# Tuning an antibody Fv against an EthD family reductase

The starting design is an antibody Fv that sits across a largely helical face of its target, an EthD family reductase from Actinomycetes, and reaches onto the neighbouring strands. Structures and outcomes alike come from computation, not from experiment.

Target sequence: MYTIVILTRPMAGMGREDFLEHYRTTHYDLATKIPGLLYYQQAEVAHGAEGWGVGDEAFPTHVGLSTYTFASREDAEAGFASAEGVAVDADTGTFMDWPSVLFAPATVIQSFGSPV

Starting design: VH: QVQLQQSDAELVKPGASVKISCKASGYTSNYLGIHWVKQKPEQGLEWIGYILTFFDVAKYNEKFKGKATLTADKSSSTAYMQLNSLTSEDSAVYFCKMEDLKYWGQGTTLTVSS VL: DIVMTQSQKFMSTSLGNRVSVTCKASQNVGNLLAWFQQKPGQSPKTLIYSASKRLSGVPDRFTGSGSGTDFTLTINNVQSEDLAEYFCQQYKSLPLTFGGGTKLEIK

The two are predicted to dock like this:
Amino acid sequence: MYTIVILTRPMAGMGREDFLEHYRTTHYDLATKIPGLLYYQQAEVAHGAEGWGVGDEAFPTHVGLSTYTFASREDAEAGFASAEGVAVDADTGTFMDWPSVLFAPATVIQSFGSPV
Amino acid sequence: QVQLQQSDAELVKPGASVKISCKASGYTSNYLGIHWVKQKPEQGLEWIGYILTFFDVAKYNEKFKGKATLTADKSSSTAYMQLNSLTSEDSAVYFCKMEDLKYWGQGTTLTVSS
Amino acid sequence: DIVMTQSQKFMSTSLGNRVSVTCKASQNVGNLLAWFQQKPGQSPKTLIYSASKRLSGVPDRFTGSGSGTDFTLTINNVQSEDLAEYFCQQYKSLPLTFGGGTKLEIK
């Protein structure tokens, strides 16, 4: 299994609420159409007391955390290179700050449990 | 500020090859996709293909397979397009643009003269 | 391939008028359509994503509408700096395809 973790923040001039609305509606709908995608999760970075202050130190302005999981590295490449991947990338231009994107590709070592 | 800087105009002979560059600046992430577009005044805009530089994966418009080769240098955030076996039909302005559709390069004029 | 058709190659208008540039797709592209402006001697500039979403810095007088196969870019209160060629592009499927363009002239 191969996963890609992406941390994002709103583009200049966009509030947190407007970012999250677009993220959970339009961006979610586009992302879930990526071929070969086995698991997709969107999460909001917890700041202040909700995150024990950790997000405030490490990721003070990042808001969105996405997880994309595929069967293999090759499947991740094919998914992001697809027409659906192009549409997701185009959508980022409407609400995300590209220079601050943190992109973490990873090979899954182990998994336990079922998220929700 | 994000900018796409393309290489200078080229004047070349038929049958030659040319390599056009597109350097992204103001961008610190290694995740970068670059689209390439051909513009001729009488024929409008044509999408040549794109490259996801992080994955080193390129996709092409079938019309340009064999004509264009897309490559990238991840360490310098630079994408390249090589055009082979040039003819007068390849004379055009070539643009690169970002995957987010927001940023365009300034264009590179290619003139193929006999 | 999805063919994008802009039926009007040229349009003339006067300052302050409203003009509409149309774009028709040969297949349903949902809202995955962008509009670009290209002034003479310049590279294209993106105006609209997702059929109707204006990029930051684009004047409010530019609006995009439509979905599926029929799309419209409307320019209200046309200004002298709006002299340009306007292109639509679908990004629903590969290959990505552009409309033939509409040149706006101001009398």

Heavy and light chain residues carry the prefixes H: and L:, numbered sequentially along each chain. Residues without a prefix belong to the target.

In CDR-H1, H:Y31 hydrogen-bonds to D89 and packs against W98 and F103. CDR-H2 covers E77, F80 and A81 and reaches P105. CDR-H3 lies over D89, A90, G93 and W98, while the light chain meets A83, V86, A87, T94 and H22. Each step is compared with the template, the best design so far.

## Step 1. Should L to R at position H:32 and E to N at position H:99 go into the affinity-maturation round?

Result: Yes; they are predicted to boost binding, and this design becomes the template.

H:E99 holds a negative charge beside the negative D89. Neutral asparagine hydrogen-bonds to D89 instead, which plausibly helps, although it gives up packing on W98. H:32 has no steady target contact before or after, so its share is unclear. H:F55 also gains contact with R73 and A76.

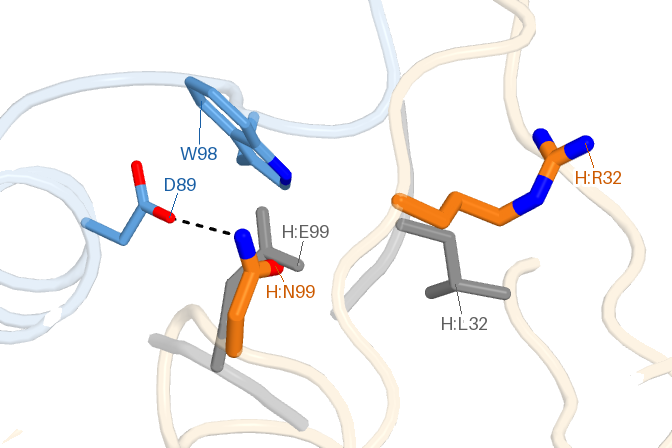
E to N at H:99 and L to R at H:32 near D89 and W98, with old side chains gray, new ones orange and target residues blue. Only one of the repeated predictions is pictured each time, with dashes for its possible hydrogen bonds; a bond that most other predictions lack is treated as absent in the text.

## Step 2. Briefly: S to R at position H:29, Y to L at position H:31, and binding?

Result: The pair is predicted to impair it. The template stays.

H:29 only grazes the target as either residue. Leucine at H:31 lacks tyrosine's hydroxyl and ring, and loses both the hydrogen bond to D89 and the packing on W98 and F103. That is the likelier cost, even though H:R32 now reaches W98.

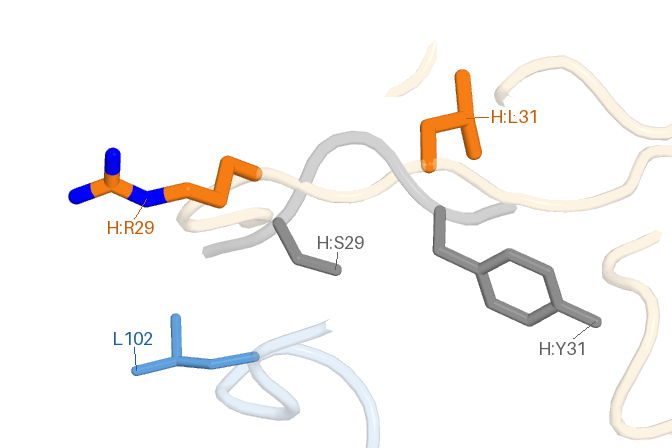
Y to L at H:31 and S to R at H:29 with L102, the old binder laid onto the new pose.

## Step 3. Would G to R at position H:33, N to I at position H:99 and L to F at position H:101 be an upgrade?

Result: Yes, a predicted upgrade. All three pass into the template.

Glycine at H:33 offers no side chain. Arginine forms a salt bridge with D89, packs on V86 and hydrogen-bonds to the backbone of F80 and G85. This probably outweighs the D89 hydrogen bond lost at H:99 and the A90 contact lost at H:101. H:S29, H:N30 and H:Y50 also gain hydrogen bonds to the backbone of V101, F103 and S82, respectively.

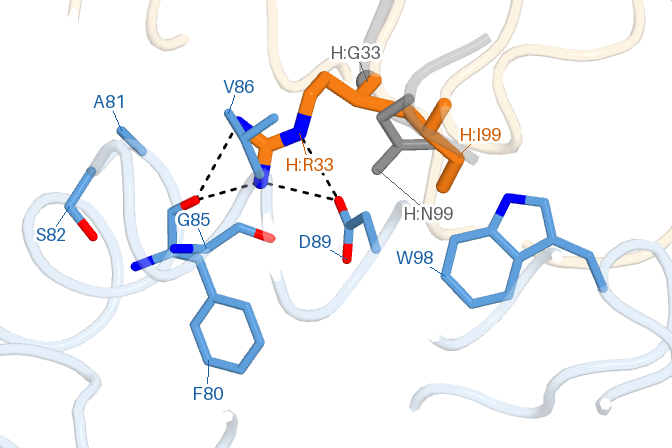
N to I at H:99 and G to R at H:33 among F80, G85, V86 and D89.

## Step 4. Should Y to W at position H:27, N to I at position H:30, Y to T at position H:31 and R to A at position H:33 go forward?

Result: No; they seem to undermine predicted binding severely.

Tryptophan at H:27 keeps the packing on W98 and P99. However, H:I30 loses the hydrogen bond to the F103 backbone, H:T31 only brushes W98, and H:A33 only brushes D89. H:R32 takes over the salt bridge to D89, apparently without making up for the rest.

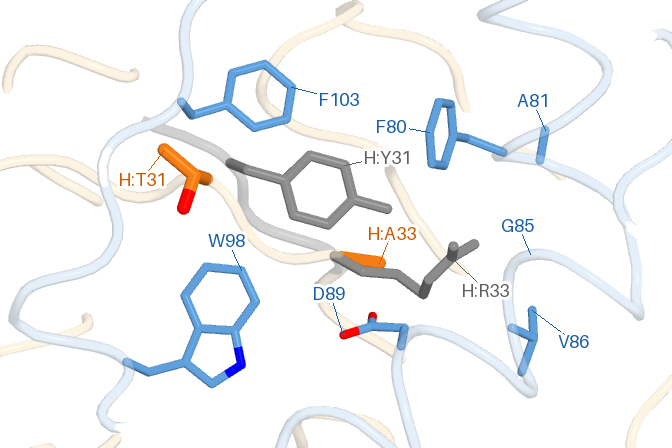
R to A at H:33 and Y to T at H:31 near F80, D89, W98 and F103.

## Step 5. Briefly: Y to Q at position H:31, Y to P at position H:50, and binding?

Result: The pair impairs modelled binding and is dropped.

Glutamine at H:31 retains F103 but lets go of F80, D89 and W98. Proline at H:50 loses the packing on A81 and V86 and the hydrogen bonds to the backbone of A81 and S82. Either loss could explain the decline.

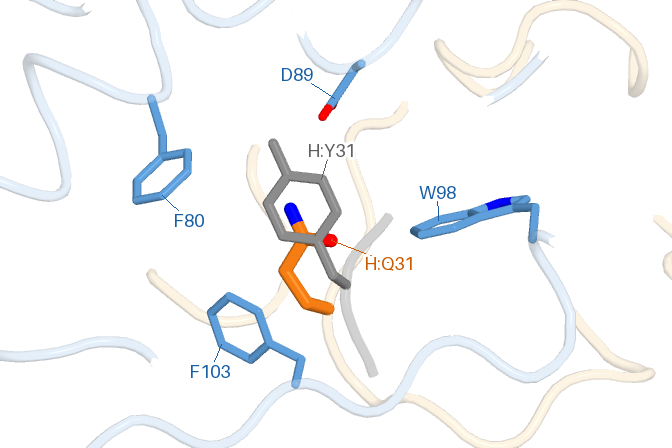
Y to Q at H:31 beside F80, D89, W98 and F103.

## Step 6. Suppose someone swapped in R to E at position H:33, Y to A at position H:50, L to M at position H:52 and F to G at position H:55. Would that be an upgrade?

Result: No, a large predicted downgrade. The template stays.

Glutamate at H:33 replaces the salt bridge with a like charge near D89. The three changed CDR-H2 residues all lose their hold on the target, including the broad contact of H:F55 from R73 to F80. The pose shifts, so blame is hard to divide.

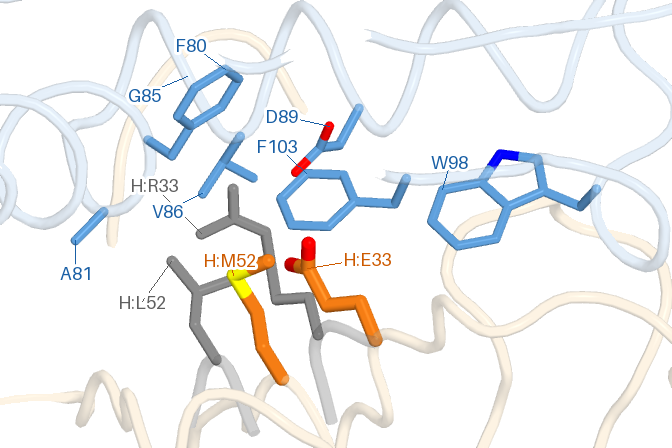
R to E at H:33 and L to M at H:52 near F80, A81, V86 and D89.

## Step 7. Should I to E at position H:99 and L to F at position L:94 go into the maturation round?

Result: Optional; predicted binding seems unaffected, and the template stays.

Glutamate again brings negative charge near D89, while also packing on A90. L:F94 packs on S82, A83 and V86, where leucine hardly reaches the target. The effects may cancel, or nearby H:R33 may soften the repulsion.

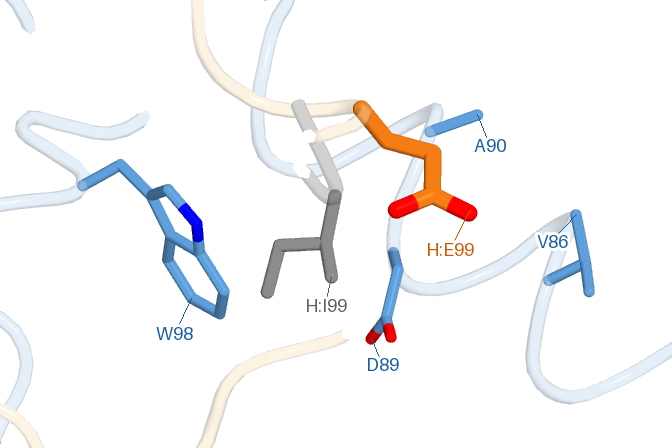
I to E at H:99 near V86, D89, A90 and W98.

## Step 8. Briefly: S to W at position H:29, F to Y at position H:101, and binding?

Result: Little or no predicted effect. Neither change is kept.

H:S29 hydrogen-bonds to the backbone of P99 and V101. Bulky tryptophan loses those bonds, and H:T28 and H:N30 lose backbone bonds too. New packing on W98 by H:Y101, H:V2, H:R32 and H:M98 may compensate.

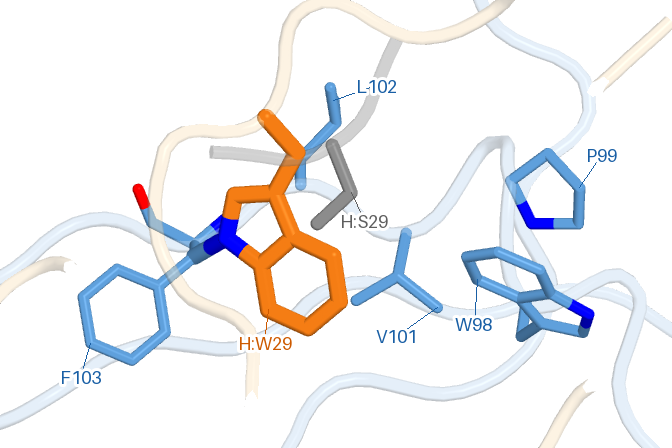
S to W at H:29 beside W98, P99, V101 and F103.

## Step 9. Would T to S at position H:28, S to L at position H:29 and R to L at position H:33 be an upgrade?

Result: No, a computed downgrade. The template stays.

H:28 and H:29 lose their hydrogen bonds along P99 and V101. H:L33 packs on V86 and D89, and its backbone bonds to D89, but it cannot form a salt bridge. H:R32 supplies one instead, while H:Y31 loses its bond to D89. Nonpolar packing seems a poor substitute for the reach of H:R33.

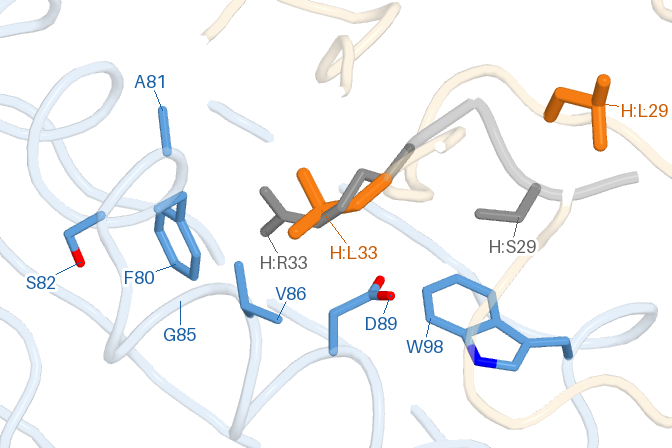
R to L at H:33 and S to L at H:29 with F80, V86, D89 and W98.

## Step 10. Should I to N at position H:99, D to S at position H:100, L to Y at position L:55 and S to E at position L:93 go forward?

Result: Yes; they are expected to boost binding, and this design becomes the template.

H:D100 only packs on W98. The smaller, neutral serine hydrogen-bonds to W98 and to the backbone of D89 and G93, and packs on A90. H:99 trades contact with D89 for W98, L:Y55 settles against G93, and L:93 still only grazes A83. The serine is the likeliest contributor, though it is never tested alone.

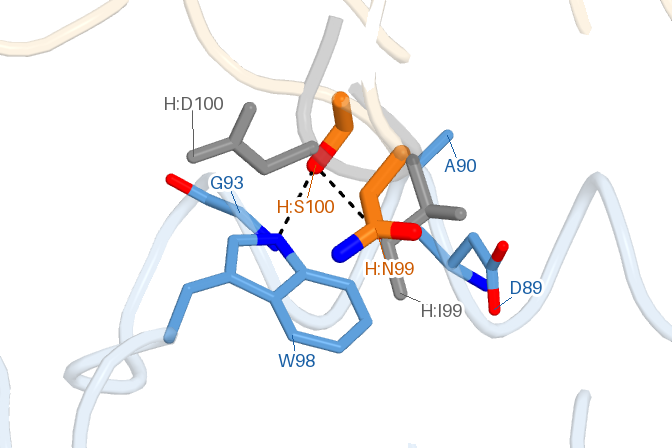
D to S at H:100 and I to N at H:99 among D89, A90, G93 and W98.

## Step 11. Briefly: K to R at position H:59, Y to N at position L:91, and binding?

Result: No clear effect on predicted binding. The template stays.

Arginine at H:59 packs on A81 as lysine does. L:N91 keeps V86 but gives up A87 and A90, suggesting that these light chain contacts carry little weight.

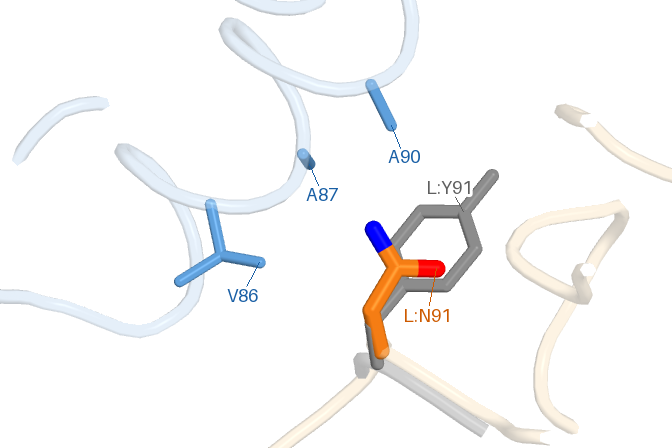
Y to N at L:91 beside V86, A87 and A90.

## Step 12. Would Y to H at position H:31, N to K at position H:99 and L to M at position L:94 be an upgrade?

Result: No, a steep predicted downgrade. None is kept.

Histidine at H:31 packs on F80 and F103 but loses D89 and W98. H:K99 gains a salt bridge to D89, and L:M94 moves from A83 to S82. The new bridge does not rescue the design, perhaps because H:R33 already pairs with that charge.

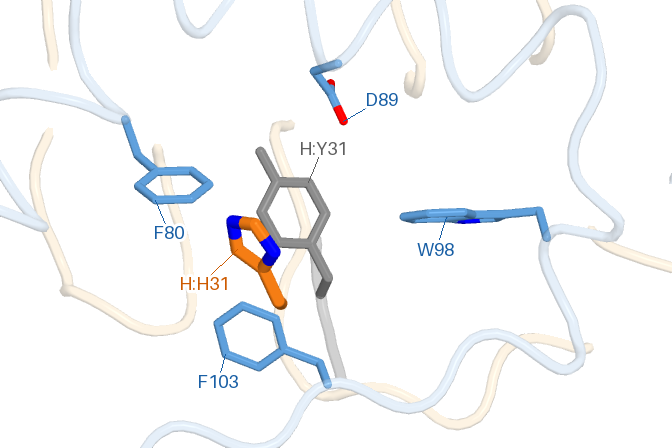
Y to H at H:31 beside F80, D89, W98 and F103.

## Step 13. Should G to N at position H:26, N to S at position H:30, F to L at position H:55 and F to L at position H:101 go forward?

Result: No; they seem to undermine modelled binding heavily.

H:F55 nestles among Y2, I4, R73, A76, E77, F80 and F103, whereas leucine reaches only E77. H:L101 loses W98 and P99, H:S30 loses the bond to F103, and H:N26 gives up a faint touch on P99. The lost aromatic packing is a likely cause.

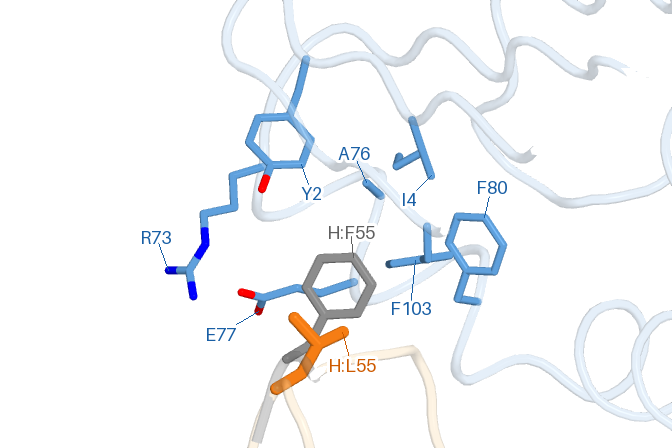
F to L at H:55 among Y2, I4, R73, A76, E77, F80 and F103.

## Step 14. Briefly: Y to F at position H:27, Y to W at position H:31, R to I at position H:33, and binding?

Result: Together they impair predicted binding. The template stays.

H:F27 keeps W98 but loses P99. H:W31 packs on I4, F80 and F103 instead of linking D89 with W98. H:I33 packs on V86 and D89 without arginine's polar bonds. Greasier side chains apparently cannot replace the bonds to D89.

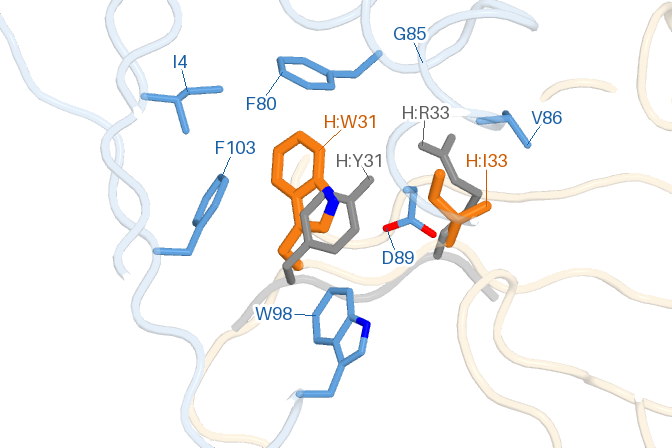
Y to W at H:31 and R to I at H:33 near I4, F80, V86, D89 and F103.

## Step 15. Suppose someone swapped in Y to D at position H:27, Y to G at position H:50 and K to H at position H:59. Would that be an upgrade?

Result: No, a large computed downgrade. None is kept.

H:D27 loses W98, and H:H59 only skims A81 and V86. Glycine at H:50 removes the ring and hydroxyl that engage A81, S82 and V86. H:F55 also loses A76 and F80, suggesting a wider loosening of CDR-H2.

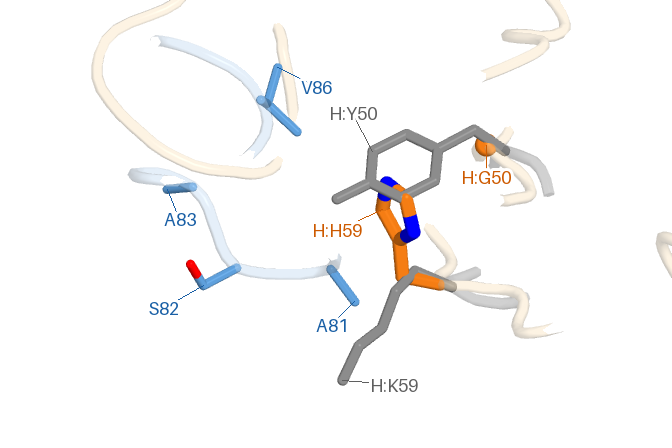
Y to G at H:50 and K to H at H:59 near A81, S82, A83 and V86.

## Step 16. Should Y to W at position H:31, R to V at position H:33, F to M at position H:54 and E to Q at position L:93 go forward?

Result: No; they are predicted to undermine binding sharply.

Here H:W31 finds no steady contact, and H:V33 only grazes D89. H:M54 keeps F103 but loses P105, while L:93 remains peripheral. H:N99 picks up a hydrogen bond to D89, apparently too little to replace those lost.

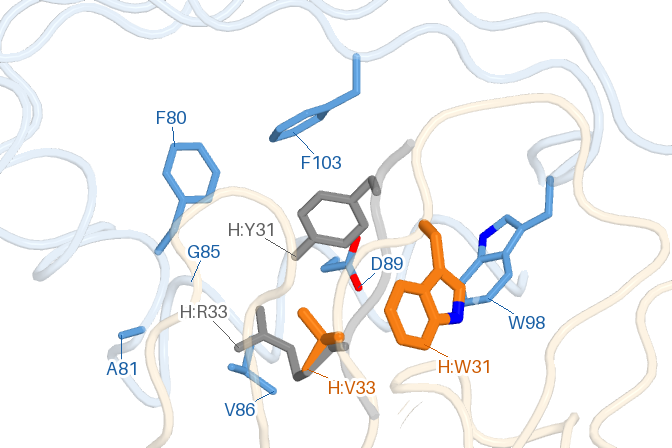
Y to W at H:31 and R to V at H:33 near F80, V86, D89, W98 and F103.

## The overall best design

The template from step 10 is the best design, with far better predicted binding than the start and a confidently modelled interface. It carries H:R32, H:R33, H:N99, H:S100, H:F101, L:Y55 and L:E93.

Final sequence: VH: QVQLQQSDAELVKPGASVKISCKASGYTSNYRRIHWVKQKPEQGLEWIGYILTFFDVAKYNEKFKGKATLTADKSSSTAYMQLNSLTSEDSAVYFCKMNSFKYWGQGTTLTVSS VL: DIVMTQSQKFMSTSLGNRVSVTCKASQNVGNLLAWFQQKPGQSPKTLIYSASKRYSGVPDRFTGSGSGTDFTLTINNVQSEDLAEYFCQQYKELPLTFGGGTKLEIK

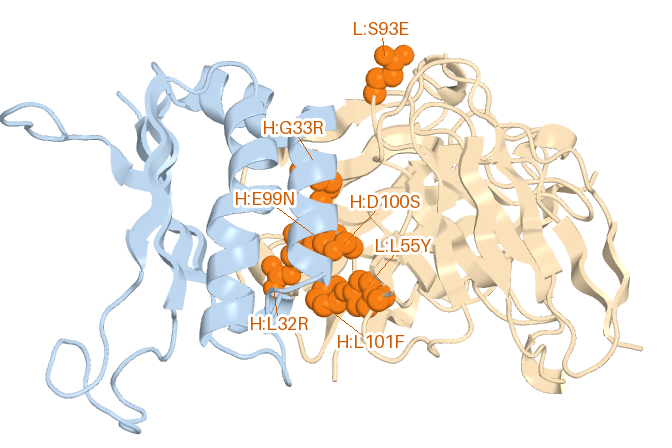
The whole final complex, with the target pale blue, the binder pale orange and side chains that differ from the start as orange spheres.

## What this target wants from a binder

The predictions favor a polar network around D89, surrounded by aromatic packing. Because changes always come in groups, each assignment is an inference.

Arginine at H:33 supplies charge and backbone hydrogen bonds, and tyrosine at H:31 links D89 to W98 and F103. Every design replacing either fares worse. Small, polar H:S100 suits the space by G93 and W98. H:99 accommodates neutral asparagine or isoleucine, while neither glutamate nor lysine shows a benefit.

In CDR-H2, the predictions favor tyrosine at H:50 over A81 and V86, and phenylalanine at H:55 against F80 and its neighbours. H:T28, H:S29 and H:N30 bond to the target backbone from P99 to F103, though new packing on W98 may offset their loss. H:59 and L:91 appear more tolerant.

Avoid acidic or nonpolar residues at H:33, substitutes for H:Y31, even aromatic ones, and smaller side chains at H:50 and H:55.